The target is a DUF2922 domain-containing protein from Lacticaseibacillus, possibly a single domain of it. The binder, an antibody Fv, covers a site made of a helix, neighbouring strand residues and loops.

Target sequence: MNNYVISLVYTNGANVKNTFRISGLTKEITEINALQALQQLPEIGGFVDATGEALFVNPIEADVTQTIKTIYKL

Starting Fv: VH: QVQLVQSGAEVKKPGSSVKVSCEASGVSLNNFALSWVRQAPGQGLEWMGGIISVIDLANYAQKFQGRVTITADGLTSTVYMELSRLRSEDTAVYFCARIAPRDGPRRRAMDIWGQGTMVTVSA VL: DIQMTQSPSSLSASVGDRVTITCRASQSVSNYLNWYQQKPGKAPSLLIFSASTLQSGVPSRFSGSGSGTDFTLTISSLQPEDFATYYCQQTKRNPPTFGQGTKVEIK

Predicted starting complex, target first:
Amino acid sequence: MNNYVISLVYTNGANVKNTFRISGLTKEITEINALQALQQLPEIGGFVDATGEALFVNPIEADVTQTIKTIYKL
Amino acid sequence: QVQLVQSGAEVKKPGSSVKVSCEASGVSLNNFALSWVRQAPGQGLEWMGGIISVIDLANYAQKFQGRVTITADGLTSTVYMELSRLRSEDTAVYFCARIAPRDGPRRRAMDIWGQGTMVTVSA
Amino acid sequence: DIQMTQSPSSLSASVGDRVTITCRASQSVSNYLNWYQQKPGKAPSLLIFSASTLQSGVPSRFSGSGSGTDFTLTISSLQPEDFATYYCQQTKRNPPTFGQGTKVEIK
């Protein structure tokens, strides 16, 4: 069973780093898909701090981690 | 050329749910974010939520949180919006719209729209 | 939420007239302001994004100006196909919000 975690890293308008993390994804996340997600997350909005300022303004990187669990039985 | 084609008009009873489809052609759903906007008869435009299909992530306007669900099926290039616990004030035309790519700070203009789906909620 | 207020709510004009529609935001939206045209029974169509940039295929008689809180859509010489409702939209902060619309009618 393959499991993916994607971390989308940004700075806000004050150049402070903020990361959006999605775990438990079962579909493959390719390089192209990770970069698409990085570009698109700010587009759907709603991710704001307590003052209403956007958390995800300047894209930095997308980190994808795949976990592979192999089970052997007798 | 990118097109968004929506499902047909619906008549629903109060308390029920409606699921409107929006099929994209000419481009993969992975390439853009998509919004849903509704318009009650004779009224203005109201944003309901959006989705980035590539990671199946939706975000909703607070007014609709808990009643709206936006999902995507990459195999059929179709996004769905489901609105539950319908009321007469949910009578509206529902549009899907592509969010145009940005060349810098988020501008989120909606450059391609579906034709709209009339949903009528009446007893 | 950022409130967008358009003025006027409606206007009557003749073919050839210069038409000006204003849009005011309750707080600064920088240049994150879009204009849409909607004809009866149709979906909105994008006219202007980023306050002043014409969408591809939009006639040059349409122009947008402004920044911050005050924005203007201008139609330099109204044509018969321009009788429609016009909406501004801010996209600086969530939720994106629309003005209430300005209906342009034939005199």
């Amino acid at each position: 069973m393959n499991n993916y975690v994607i971390s989308l890293v940004y700075t806000n308008g004050a150049n402070v780093k903020n990361t959006f993390r999605i775990s438990g994804l079962t579909k493959e996340i390719t390089e192209i898909n990770a970069l698409q997600a990085l570009q698109q997350l700010p587009e759907i909005g709603g991710f704001v701090d307590a003052t209403g300022e956007a958390l995800f303004v300047n894209p930095i990187e997308a980190d994808v981690t795949q976990t592979i669990k192999t089970i052997y039985k007798l | 050329q990118v097109q968004l084609v929506q499902s047909g008009a619906e008549v629903k009873k109060p308390g029920s749910s409606v699921k409107v489809s929006c099929e994209a052609s000419g481009v993969s759903l992975n390439n853009f974010a998509l919004s849903w906007v509704r318009q009650a008869p004779g009224q203005g435009l109201e944003w309901m939520g959006g989705i980035i299909s590539v990671i199946d992530l939706a975000n909703y306007a607070q007014k609709f949180q808990g009643r709206v669900t936006i999902t995507a099926d990459g195999l059929t290039s179709t996004v769905y919006m489901e609105l539950s616990r319908l009321r007469s004030e949910d009578t509206a035309v529902y549009f899907c719209a592509r969010i145009a790519p940005r060349d810098g700070p988020r501008r989120r203009a909606m450059d391609i729209w579906g034709q709209g789906t009339m949903v009528t909620v009446s007893a | 939420d950022i409130q967008m207020t358009q003025s006027p709510s409606s206007l009557s004009a003749s073919v050839g007239d210069r038409v000006t529609i204003t849009c005011r935001a309750s707080q600064s939206v920088s240049n994150y302001l879009n204009w849409y045209q909607q004809k009866p029974g149709k979906a909105p169509s994008l006219l202007i994004f980023s306050a002043s940039t014409l969408q591809s295929g939009v006639p040059s008689r349409f122009s947008g100006s402004g920044s911050g809180t005050d924005f203007t859509l201008t139609i330099s010489s109204l044509q018969p196909e321009d009788f429609a409702t016009y909406y501004c939209q801010q996209t600086k902060r969530n939720p994106p919000t629309f003005g209430q619309g300005t209906k342009v009618e034939i005199k």

Numbering is sequential along each chain. Initially, the heavy-chain loops meet the target helix from N33 to I44, strand residues F20 and I22, and loop residue K27, while light-chain CDR-L3 reaches the stretch from G45 to E53. No binder here has been made or assayed, and all structures and binding effects are predictions. Each mutant is built on and compared with the baseline, the best design so far.

With heavy-chain I51V applied, predicted binding is maintained. Both side chains only graze target I44, so the lost methyl group probably contributes little. The baseline is unchanged.

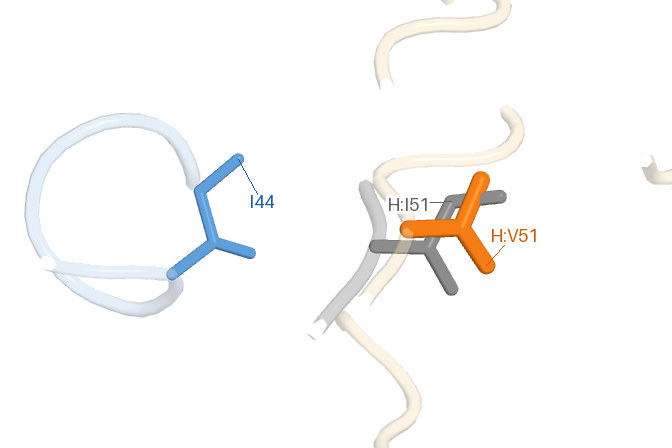
Heavy-chain I51V beside target I44, with the old side chain gray, the new one orange and the target blue. These views use one predicted model apiece and draw its polar contacts as dashes; the description keeps to bonds found in a majority of the models.

Heavy-chain R102N is expected to leave affinity intact. The CDR-H3 arginine rests against target E43, whereas asparagine makes no lasting contact. That interaction appears dispensable despite the complementary charges, and the baseline stands.

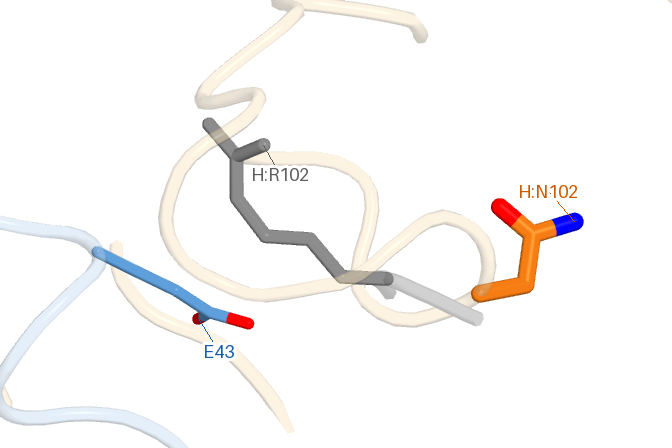
Heavy-chain R102N and target E43.

There is reason to expect that light-chain R93K makes binding neither stronger nor weaker. Lysine loses a hydrogen bond to the target T51 backbone but keeps the G52 contact and E53 salt bridge, so a long, positive side chain may suffice. The replacement is not adopted.

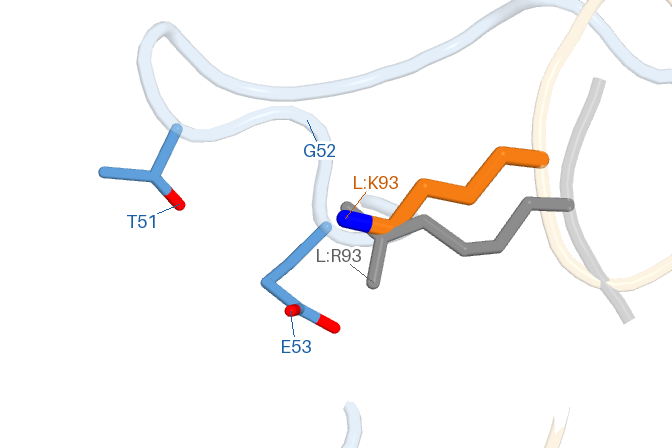
Light-chain R93K with target T51, G52 and E53.

For the heavy-chain F32L/I55V mutant, predicted binding strength shrinks. Position 32 still only brushes target Q40, and valine keeps the contacts with I22 and A37. Nearby, heavy-chain D56 loses its salt bridge to target K27, and heavy-chain L57 trades target I44 for L41. The shorter valine may reseat CDR-H2, although neither replacement is isolated. Both are dropped.

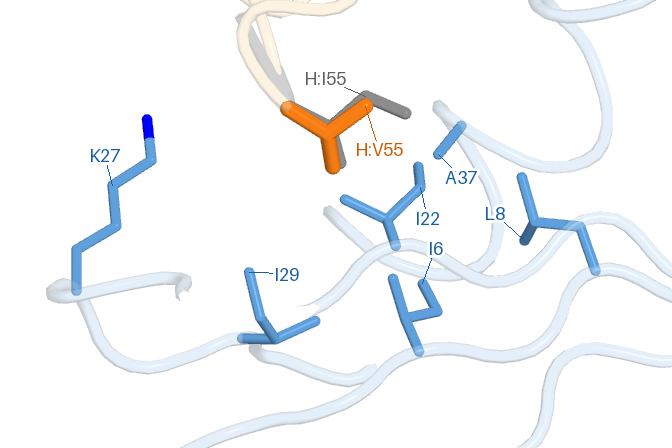
Heavy-chain I55V among target residues including I22, K27 and A37.

The computed effect of heavy-chain N31D/A33P on binding is an improvement. Aspartate keeps the hydrogen bond to target Q36 and adds one from its backbone to Q40. Proline presses against target Q40 and I44, which alanine scarcely reaches, and its ring may also stiffen CDR-H1. The credit cannot be divided, and both enter the baseline.

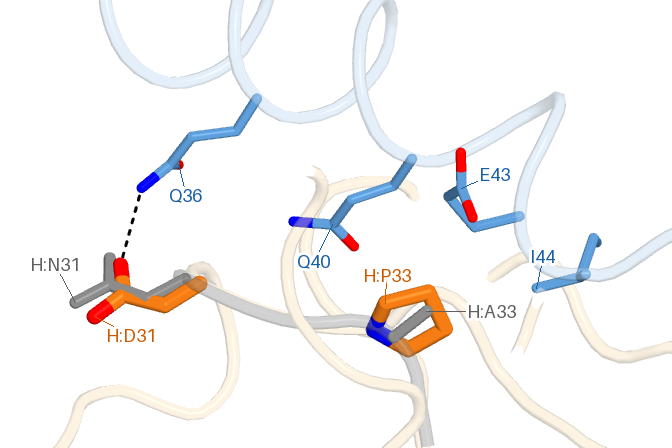
Heavy-chain N31D and A33P with target Q36, Q40, E43 and I44.

With heavy-chain I52T applied, predicted binding is reduced. Isoleucine lies against target Q40, L41 and I44. Threonine retains I44 and hydrogen-bonds to Q40 but loses L41, suggesting that a polar bond does not repay the lost hydrophobic contact. Isoleucine stays.

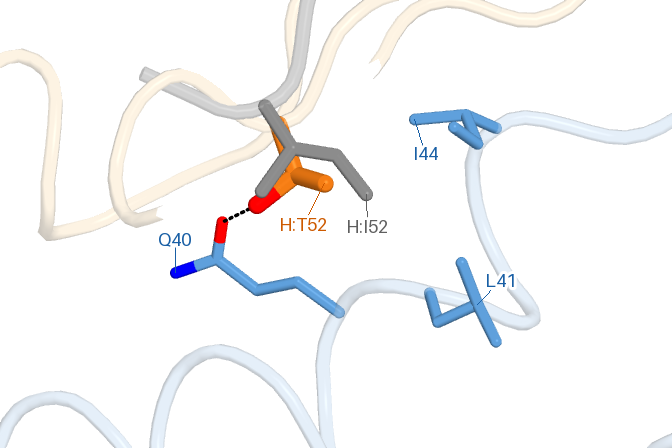
Heavy-chain I52T with target Q40, L41 and I44.

Heavy-chain F32S with light-chain N94D is expected to leave affinity about the same. Serine, like phenylalanine, hardly meets target Q40. Aspartate stays against target G45 and G46, adds V48, and hydrogen-bonds to the backbone of G46 instead of G45. Gains and losses may cancel, as heavy-chain D31 and R108 each lose a hydrogen bond. Neither replacement is kept.

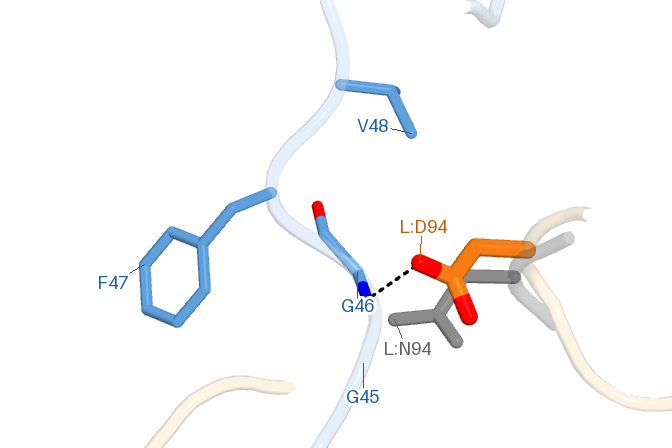
Light-chain N94D at target G45 to V48, with the old binder overlaid on the new pose.

There is reason to expect that heavy-chain P33K/V54K makes binding much weaker. In the baseline, proline contacts target Q40 and I44, while valine contacts N33 and A37 and bonds to K27 through its backbone. The mutant cannot be placed reliably, so its contacts are unknown. Long, charged lysines plausibly fit poorly so close to the helix, and the pair is discarded.

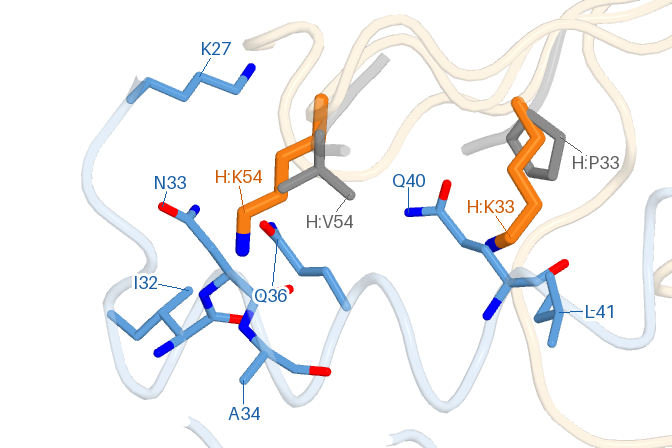
Heavy-chain P33K and V54K laid onto the earlier pose, near target K27, N33 and Q40.

For heavy-chain L57F, predicted binding strength grows. Leucine contacts only target F20, whereas phenylalanine reaches F20, I22 and F47. The larger aromatic ring probably covers this hydrophobic patch more fully, and it joins the baseline.

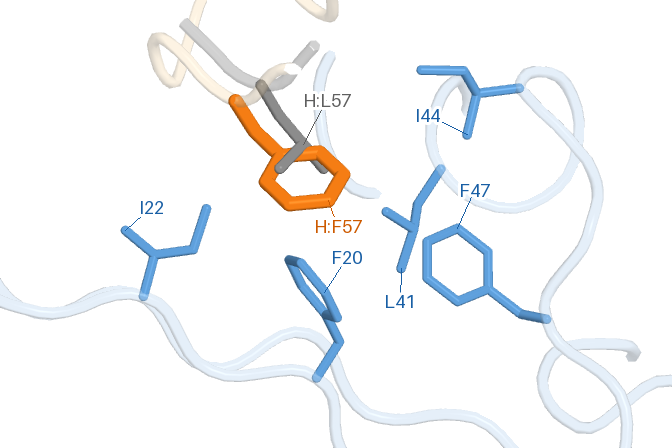
Heavy-chain L57F among target residues including F20, I22 and F47.

The computed effect of heavy-chain F57D/R108I on binding is a large reduction. Aspartate remains beside target F20 and I22 but loses F47, and burying its charge there is probably costly. Isoleucine keeps target E43 but lacks arginine's G45 contact and hydrogen bond to the P42 backbone. Either replacement could be responsible, and neither is retained.

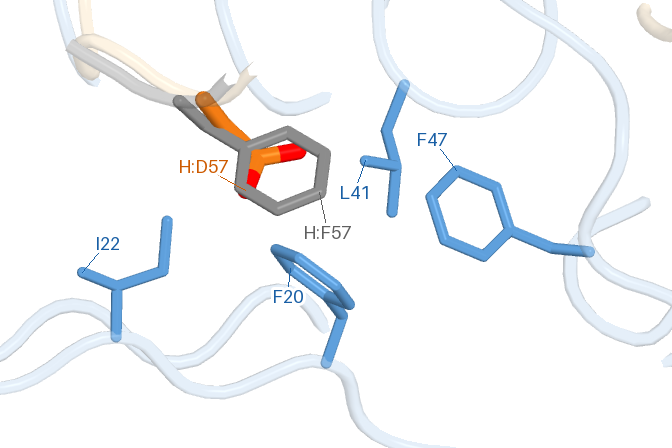
Heavy-chain F57D with target F20, I22, L41 and F47.

With heavy-chain P33D/R102S applied, predicted binding is greatly reduced. Aspartate only skims target Q40, where proline sits closely, and position 102 remains marginal. The pose shifts, and CDR-H1 loses hydrogen bonds to target Q36 and Q40. Since R102N is tolerated, suspicion falls on the loss of proline, without proof. The baseline stands.

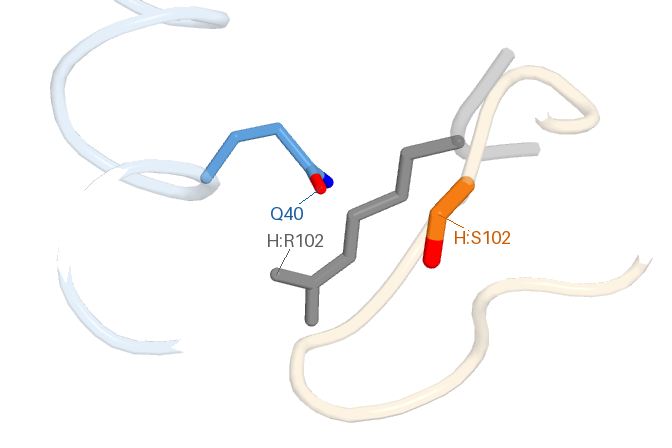
Heavy-chain R102S near target Q40, with the old binder overlaid on the new pose.

Heavy-chain F32Y/R106G is expected to leave affinity intact. Either aromatic ring only grazes target Q40, and neither residue at 106 engages the target steadily. Both positions seem peripheral, and the pair is not adopted.

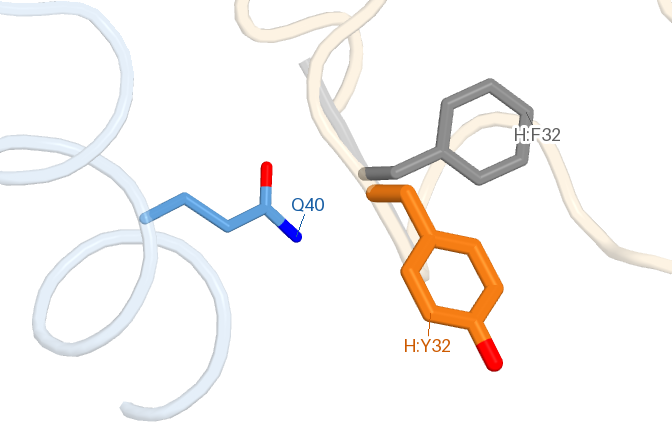
Heavy-chain F32Y and target Q40.

There is reason to expect that heavy-chain F32S/R102G makes binding stronger. Direct contacts do not explain this, as both positions stay at the fringe of target Q40 or E43. Elsewhere, heavy-chain P33, I52 and I55 gain target E43, A37 and I29 respectively, while some contacts lapse, including the bond from heavy-chain D31 to target Q36. Smaller side chains may let the loops settle differently, but neither replacement is tried alone. Both enter the baseline.

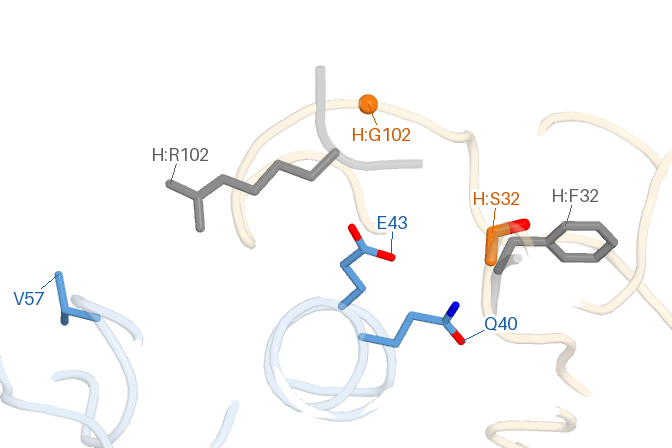
Heavy-chain F32S and R102G with target Q40, E43 and V57.

For heavy-chain R108A with light-chain N94T, predicted binding strength falls. Alanine forfeits arginine's hydrogen bonds to the target P42 and G45 backbone and scarcely reaches E43. Threonine keeps the hydrogen bonds to target G46 but loses asparagine's close fit against G45 and G46. Both may loosen the hold on the end of the helix, and they are dropped.

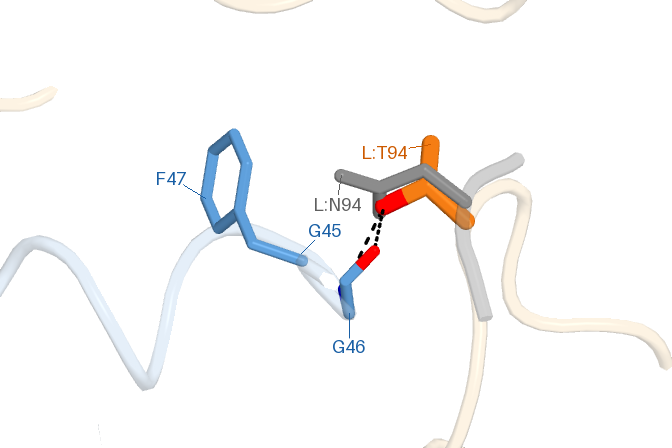
Light-chain N94T with target G45, G46 and F47.

The computed effect of heavy-chain G50R on binding is a reduction. Glycine hardly meets target I44, whereas arginine lies against it and bonds to its backbone. However, heavy-chain P33, I52 and I55 lose their recently gained contacts while others form, suggesting that the added bulk displaces the loops. Glycine stays.

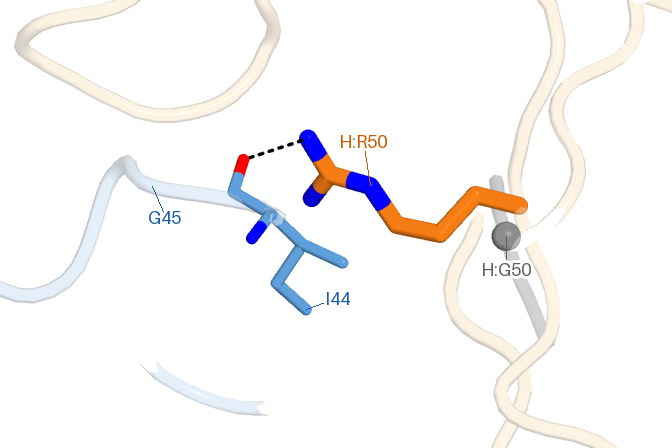
Heavy-chain G50R with target I44 and G45.

With heavy-chain S32E/I52A applied, predicted binding is greatly reduced. Glutamate, like serine, only brushes the target. Alanine contacts target I44 but gives up isoleucine's spread over A37, Q40 and L41. As with I52T, lost hydrophobic contact is a likely cause, though the glutamate may contribute. The pair is discarded.

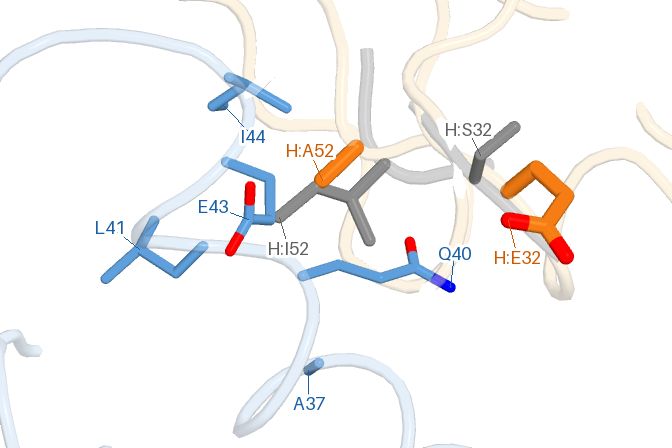
Heavy-chain S32E and I52A with target A37, Q40, L41, E43 and I44.

The best design overall carries heavy-chain N31D, F32S, A33P, L57F and R102G with the original light chain. It is predicted to bind far better than the starting Fv, and its interface is modelled with confidence.

Final Fv: VH: QVQLVQSGAEVKKPGSSVKVSCEASGVSLNDSPLSWVRQAPGQGLEWMGGIISVIDFANYAQKFQGRVTITADGLTSTVYMELSRLRSEDTAVYFCARIAPGDGPRRRAMDIWGQGTMVTVSA VL: DIQMTQSPSSLSASVGDRVTITCRASQSVSNYLNWYQQKPGKAPSLLIFSASTLQSGVPSRFSGSGSGTDFTLTISSLQPEDFATYYCQQTKRNPPTFGQGTKVEIK

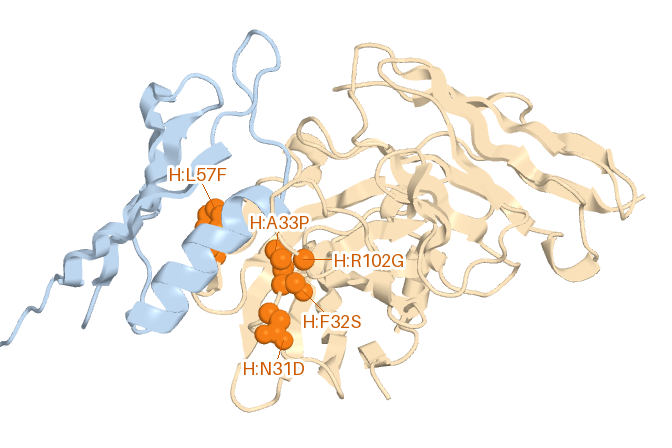
The final complex, with the target pale blue, the binder pale orange and side chains that differ from the start as orange spheres.

The predictions favor a hydrophobic CDR-H2, with heavy-chain I52 against target A37, Q40 and L41, heavy-chain V54 and I55 near target N33, and an aromatic ring at heavy-chain 57 over target F20 and I22. In CDR-H1 they favor heavy-chain P33 against the helix, accompanied by D31. At the end of the helix, they favor keeping heavy-chain R108 and light-chain N94, which hydrogen-bond to the target backbone at P42, G45 and G46. Small residues at heavy-chain 32 and 102 help as a pair, while heavy-chain 51 and 106 and light-chain 93 tolerate the changes tried. The predictions argue against shrinking heavy-chain 52 or placing bulky arginine at heavy-chain 50, even for a new hydrogen bond, and, on the evidence of paired replacements, against charge at heavy-chain 33, 54 and 57.